# Design review: a minibinder against a Sphingomonadales antidote protein

The surface covered by the binder combined helices with an adjoining proline-rich loop, and offered a mixture of nonpolar and charged side chains. It belonged to an addiction module antidote protein from Sphingomonadales, possibly a single domain of it. The binder was a 67-residue miniprotein.

Target sequence: MLMEFLTRAPELKSLPGDHLRVVRGMRFWVAAHRLGGCPVAALRGQLGCARAAAHLHLLLEEIGAAWPDPFAVSPPCCGQLSHDERTLAEMIGFASAGDRPAFDRLLCEMISADERERLFHSARVLSDLLPAC

Starting binder sequence: MELDELERRLATLPNTPEARREIFRPLKEAARRLGEKPAALFIQIRGDDEDFVAAALQAVERLRRRQ

Co-folded model of the target and the binder:
């Protein structure tokens, strides 16, 4: 079991449904930016509601500002997760649980305390909205 | 850093995560200076160095139109 996880790329479909929609939403958001489309509309299409889409948009903008390296985004059709996409899913999970210490352990080596505070708050708000979508 | 210098450095960017980090910071700073939201310009599609360089050059082109 553990050896299999260490030797396999993580799969998109193994995520809880809310996390899967967030990661796919991000992929379409990036694609919309590159093709000159409407990034917020891409998020609405994947999340199913405008409020969650607006908050994911804000979270993604904050991630882009905070991340010290280019964020590795997979193509929308890819069944695997990049390391950064897995980090996004974990951010949502820890924020949903209110687990600030785990959220900090995930990010503290690369993201400042002020940026982590902003990211945690935005992820909390988003996670509260996702179940009703 | 000036946009022309960013473009020249991107043309010869070494194939390392460190080099990408070093050029990514001044590219974000240039975007901020010119009124672009840096996040929207710099989240990359996963791929090799050609994907990063192509996306970064596209960002430089957009920033030139803002000047």
């Amino acid at each position: 079991m553990l050896m299999e996880f260490l030797t396999r790329a993580p799969e998109l479909k193994s995520l809880p449904g809310d996390h899967l929609r967030v990661v796919r939403g991000m992929r379409f958001w990036v694609a919309a930016h590159r093709l000159g489309g409407c990034p917020v509309a891409a998020l609405r299409g994947q999340l199913g509601c405008a409020r969650a889409a607006a908050h994911l948009h804000l979270l993604l903008e904050e991630i882009g500002a905070a991340w010290p390296d280019p964020f590795a985004v997979s193509p929308p059709c890819c069944g695997q997760l990049s390391h950064d996409e897995r980090t996004l899913a974990e951010m949502i999970g820890f924020a949903s649980a209110g687990d600030r210490p785990a959220f900090d352990r995930l990010l503290c080596e690369m993201i400042s305390a002020d940026e982590r505070e902003r990211l945690f708050h935005s992820a909390r708000v988003l996670s509260d909205l996702l179940p009703a979508c | 850093m000036e946009l022309d210098e960013l473009e020249r450095r991107l043309a010869t960017l070494p194939n390392t995560p460190e080099a990408r980090r070093e050029i990514f910071r001044p590219l974000k700073e240039a975007a901020r200076r010119l009124g672009e939201k840096p996040a929207a310009l710099f989240i990359q599609i996963r791929g090799d160095d050609e994907d990063f360089v192509a996306a970064a050059l596209q960002a430089v082109e957009r920033l030139r139109r803002r000047q």

All structures and binding effects described here came from computational prediction, not laboratory measurement.

## Round 1: R62K

Arg62, in the binder's third helix, had no lasting contact with the target. Adding R62K was predicted to make binding no different. Lys62 also stayed clear of the target, so trading one positive side chain for another probably altered little. The starting design was retained.

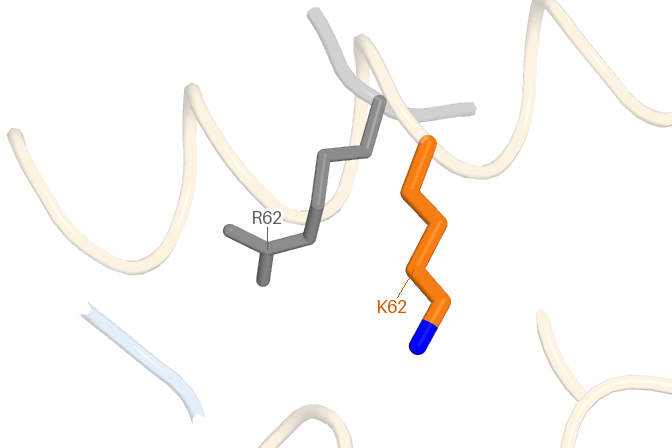
R62K, with no target residue near enough to draw; close-ups show the old side chain in gray, the new in orange and target residues in blue. Dashes in these pictures mark polar contacts in a single prediction; the discussion ignores those that don't recur across predictions.

## Round 2: R21E

Arg21, in the binder's second helix, lay against target Asp69 and formed a salt bridge with it. As far as predicted binding went, R21E was detrimental, and it was dropped. The variant could not be placed reliably on the target. The charge reversal had probably turned an attraction to Asp69 into a repulsion.

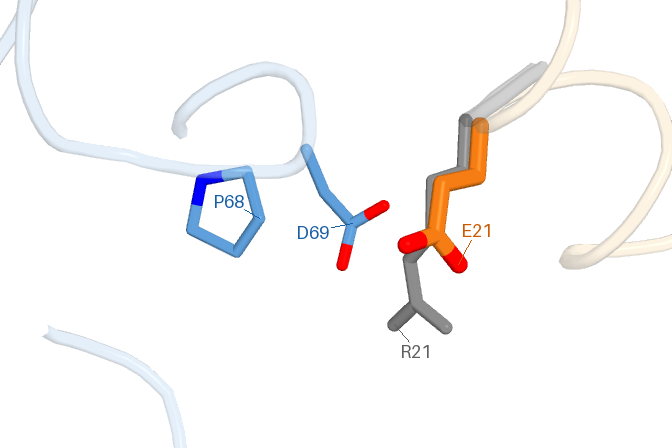
R21E beside target Pro68 and Asp69.

## Round 3: F24W/A55V

Binder Phe24, in the second helix, rested on the target loop at Pro68, Asp69 and Pro70, while Ala55, in the third, grazed target Arg34. With F24W/A55V, the binder was expected to bind less avidly, and the pair was discarded.

Trp24 kept Asp69 and Pro70 but lost Pro68, Val55 made no persistent contact, and binder Arg21 stopped packing against Asp69. The larger indole may have fitted the loop poorly, although its effect was not separated from that of Val55.

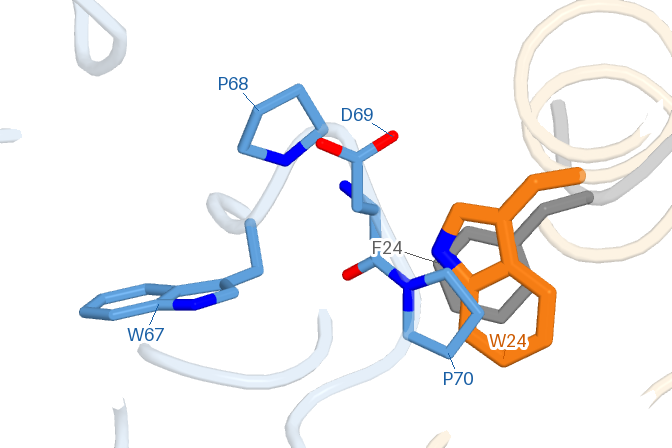
F24W with target Trp67, Pro68, Asp69 and Pro70.

## Round 4: L41F/I45P

Both positions lay in the binder's long loop. Leu41 had no consistent partner, and Ile45 brushed target Val30, Arg34, Val73 and Pro75. With L41F/I45P present, the binder's modelled hold tightened greatly, and this became the best design so far.

The binder shifted on the target. Phe41 formed a backbone hydrogen bond with target Phe71, Pro45 lightly touched Val73, and binder Ile43 took over the backbone pairing with Phe71 and Val73 from Gln44, while losing Val30. Binder Arg21, Lys37 and Pro38 gained packing against target Pro68, His33 and Glu61, respectively. Proline restricts backbone motion and might have favored this new alignment, but neither replacement was tested alone.

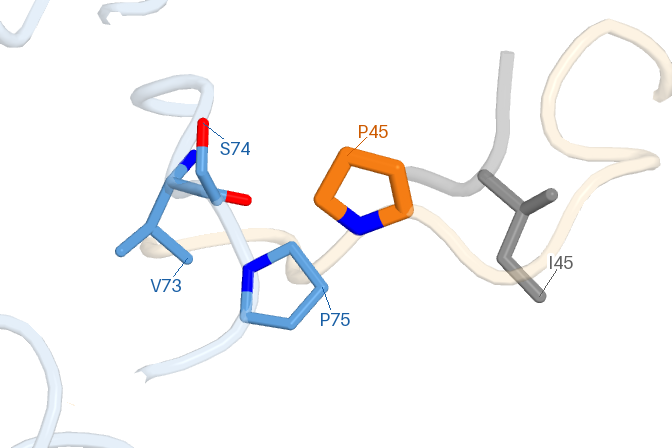
I45P, with the old binder laid onto the new pose, near target Val73, Ser74 and Pro75.

## Round 5: F24S/K37I

Binder Phe24 still covered target Pro68, Asp69 and Pro70, and Lys37, in the binder's loop, leaned on target His33. Carrying F24S/K37I, the binder was severely impaired in predicted binding relative to the best design so far, which stood.

No dependable bound arrangement emerged. Serine was probably too small and polar to replace an aromatic ring against prolines, though exchanging the flexible, charged lysine for a branched hydrocarbon could also have contributed.

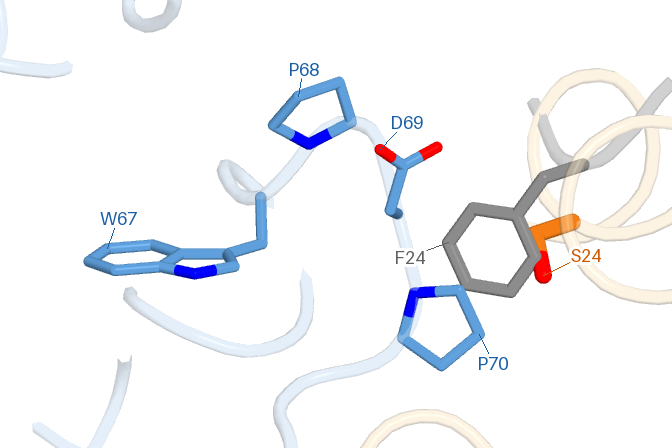
F24S alongside target Trp67, Pro68, Asp69 and Pro70.

## Round 6: R21I/I43T

Binder Arg21 contacted target Pro68 and paired its charge with Asp69. Binder Ile43 sat against target Pro70, its backbone bonded to those of Phe71 and Val73. Checked in silico, R21I/I43T looked like a major downgrade and was set aside.

Thr43 preserved the contacts of Ile43, whereas Ile21 only skimmed Pro68 and Asp69. The missing salt bridge was the likelier cause, in agreement with round 2, but a cost from the more polar threonine could not be excluded.

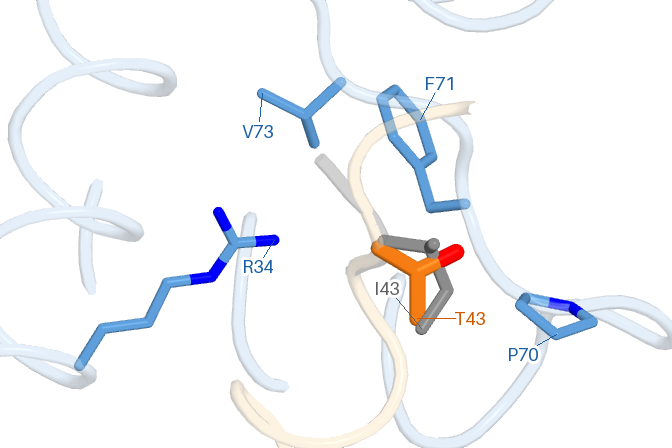
I43T among target Arg34, Pro70, Phe71 and Val73.

## Round 7: F42L

Phe42, in the binder's loop, nestled among target Met26, Trp29, Val30, Leu60, Ile63, Gly64 and Phe71, and its backbone hydrogen-bonded to Arg34. Adding F42L was predicted to make binding far weaker, so phenylalanine stayed.

Leu42 reached only Trp29, Val30 and Phe71, and the bond to Arg34 disappeared. The packing gained in round 4 by binder Arg21, Lys37 and Pro38 was also lost, with Lys37 moving to target Glu61. Hydrophobicity alone seemed insufficient: this pocket apparently needed the reach and flat face of the ring.

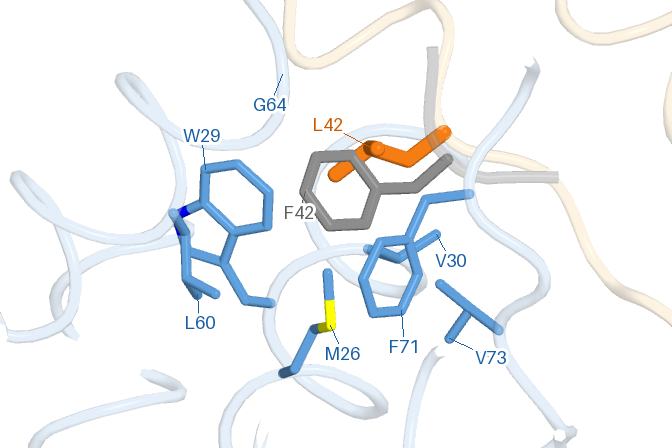
F42L with target Met26, Trp29, Val30, Leu60, Gly64, Phe71 and Val73.

## Round 8: A39E/I43L

In the binder's loop, Ala39 lay against target Trp29 and His33, while Ile43 touched Pro70 and paired with the backbone of Phe71 and Val73. For computed binding, A39E/I43L was strongly detrimental, and it was rejected.

The complex was too uncertain to yield contacts. A long, charged glutamate may not have fitted where a methyl group met aromatic rings. Leucine, lacking isoleucine's beta branch, may also have supported an extended backbone less well.

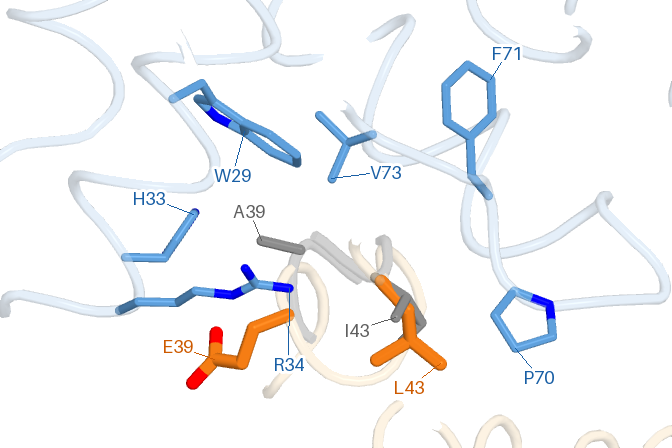
A39E/I43L with target Trp29, His33, Arg34, Pro70, Phe71 and Val73.

## Round 9: Q44P/D49H

Further along the binder's loop, Gln44 rested on target Val73 and Pro75, and Asp49 had no regular partner. With Q44P/D49H, the binder was expected to bind much as before, and the pair was not adopted.

Pro44 made only glancing contact with target Arg34 and Val73, and His49 made none that lasted. The glutamine's packing therefore seemed dispensable.

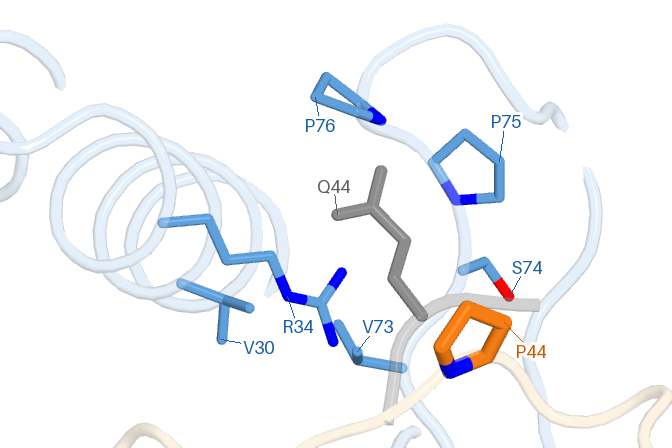
Q44P near target Val30, Arg34, Val73, Ser74, Pro75 and Pro76.

## Round 10: F52Y

Phe52, in the binder's third helix, had no stable target contact at this stage. With F52Y in place, the predicted hold remained about level, and the best design so far was unchanged. Tyr52 did not engage the target either, so its added hydroxyl presumably had little to offer.

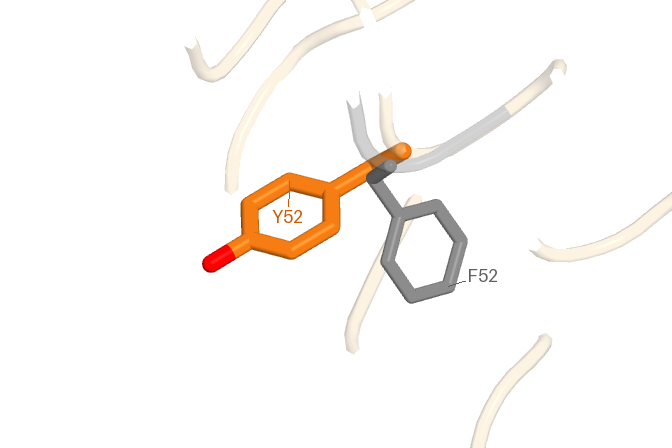
F52Y, with no target residue close enough to appear.

## Round 11: F24M/A40S

Binder Phe24 lay across target Pro68, Asp69 and Pro70, and Ala40, in the binder's loop, just reached target His33. Carrying F24M/A40S, the binder was greatly impaired in modelled binding, and neither replacement was kept.

Its position on the target could not be settled. Flexible methionine may have been a poor substitute for a rigid ring. Tryptophan, serine and methionine at position 24 had now all accompanied losses, suggesting a preference for phenylalanine's shape, although each had come with another replacement.

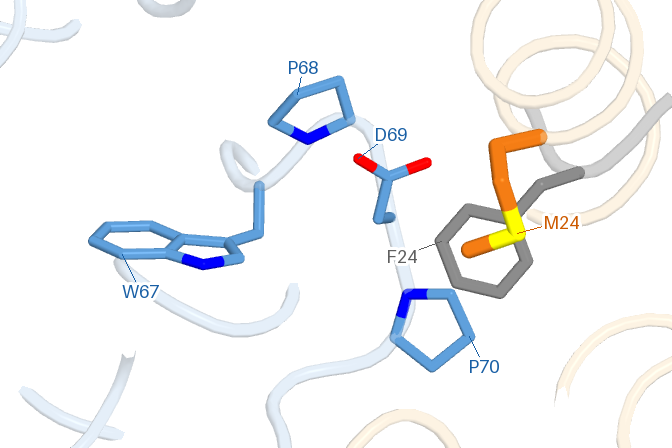
F24M next to target Trp67, Pro68, Asp69 and Pro70.

## Round 12: P17R/Q44D

Pro17, in the binder's second helix, had no sustained target contact, and binder Gln44 lay on target Val73 and Pro75. Checked in silico, P17R/Q44D looked like an upgrade and became the best design so far.

Arg17 made slight contact with target Asp69, as Asp44 did with Val73 and Pro75. Elsewhere, binder Arg25 gained a salt bridge to target Glu115. Better charge matching along the second helix was plausible, but the new residues' faint contacts did not explain the gain or show which mattered.

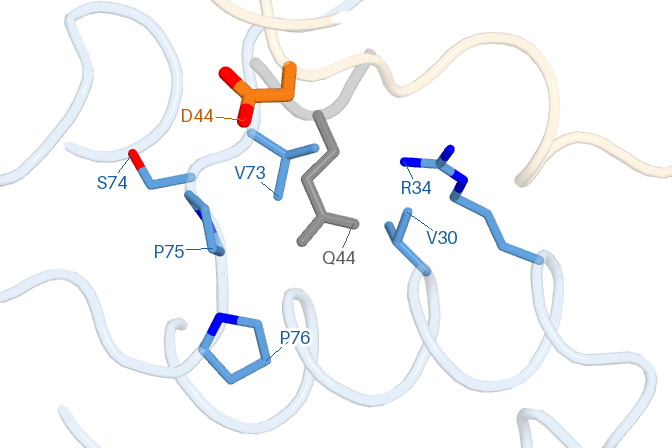
Q44D with target Val30, Arg34, Val73, Ser74, Pro75 and Pro76.

## Round 13: A39P/F42I

Binder Ala39 sat against target Trp29 and His33, and Phe42 occupied the nonpolar pocket described in round 7. Adding A39P/F42I was predicted to make binding much weaker, and the pair was abandoned.

The binder moved, leaving Pro39 without a steady partner. Ile42 lay outside the pocket, touching target Pro70 and pairing with Phe71 and Val73 as Ile43 had done. Binder Arg21, Arg25 and Pro38 lost their respective contacts with target Pro68, Glu115 and Glu61. The loop appeared to have slipped by one residue, perhaps through loss of its aromatic anchor, the proline's backbone constraint, or both.

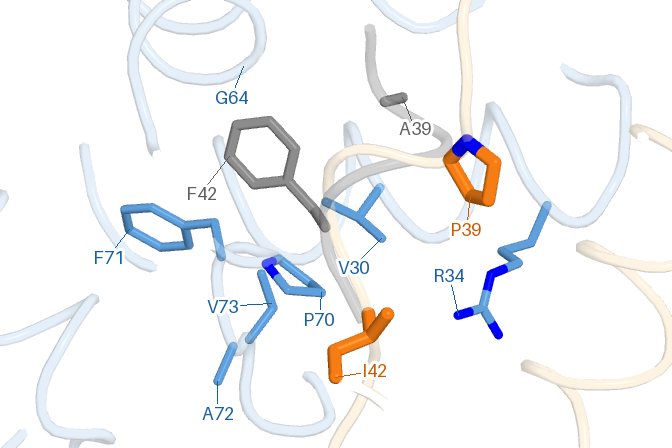
A39P/F42I with target Val30, Arg34, Gly64, Pro70, Phe71, Ala72 and Val73.

## Round 14: F41W

Phe41, in the binder's loop, met target Phe71 through a hydrogen bond between their backbones. As far as predicted binding went, F41W was beneficial, and it was carried forward.

Trp41 kept that bond, and binder Pro38 gained packing against target Gly64. The indole itself showed no new target contact, so it may have acted indirectly by steadying the loop.

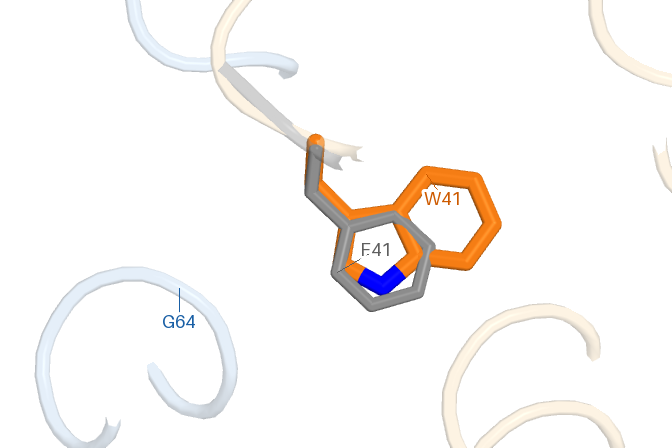
F41W with target Gly64.

## Round 15: R62K

Arg62, in the binder's third helix, still lacked a target partner when its replacement was repeated. With R62K, the binder was expected to bind about as avidly as the best design so far, which was retained. Lys62 again made no lasting contact, consistent with a position outside the interface.

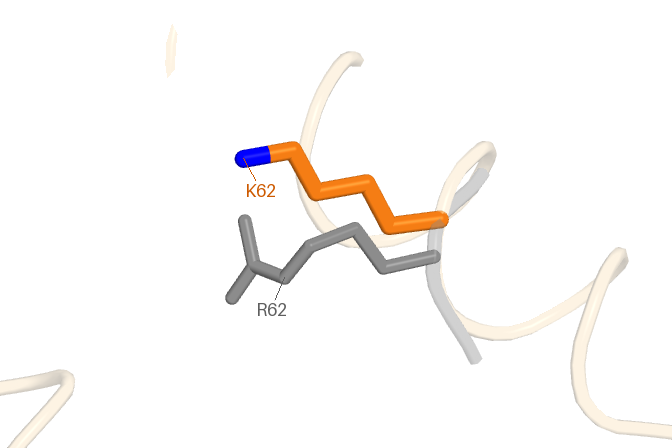
R62K, with no target residue within drawing distance.

## Round 16: T12V

Thr12, in the binder's first helix, made no persistent contact with the target. With T12V present, the computed hold stayed about the same, and the replacement was not taken up. Val12 was similarly unengaged, so exchanging a hydroxyl for a methyl probably left the interface undisturbed.

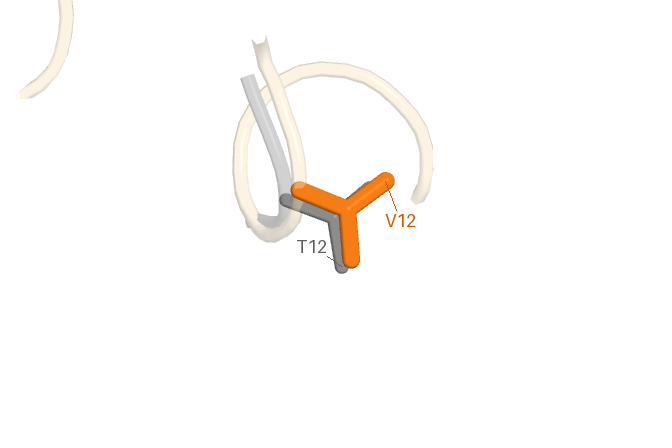
T12V, with no target residue near enough to show.

## The final design

The overall best design came from round 14. It carried P17R/L41W/Q44D/I45P relative to the start and was predicted to bind far better, with a confidently modelled interface.

Final binder sequence: MELDELERRLATLPNTREARREIFRPLKEAARRLGEKPAAWFIDPRGDDEDFVAAALQAVERLRRRQ

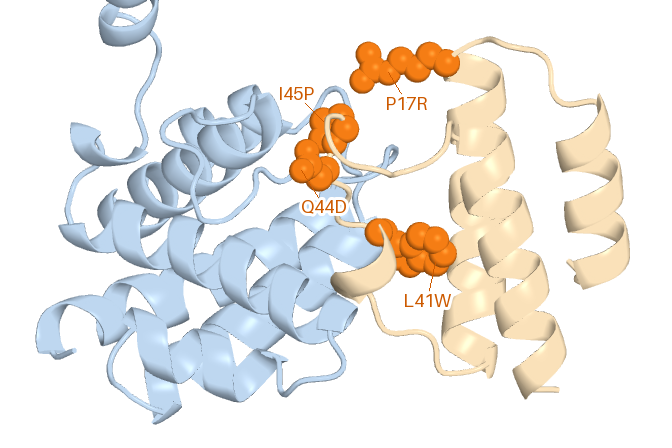
The whole final complex, with the target pale blue, the binder pale orange and side chains that differ from the start as orange spheres.

## What this target wanted from a binder

The predictions favored a binder loop that set Phe42 into the target's nonpolar pocket and paired its backbone, at positions 41 and 43, with target Phe71 and Val73. Tryptophan was preferred to phenylalanine at 41. Small Ala39, branched Ile43 and Pro45 belonged to the favored loop, though none was tested singly, while position 44 accepted varied side chains.

On the binder's second helix, the predictions favored positive Arg21 beside target Asp69 and, less certainly, Phe24 over Pro68 and Pro70. Binder Arg25 bridged to target Glu115, and Lys28 bonded to the backbone of target Gly64, Ala65 and Trp67, but neither was varied.

The changes to avoid, as modelled, were an aliphatic residue at 42, loss of the positive charge at 21, and probably replacement of Phe24 or Ala39. Conservative replacements at 12, 52 and 62 made little predicted difference. However, binder Phe52 touched target Pro70 and binder Asp49 bridged to Arg34 in the final complex, so their earlier tolerance might not carry over.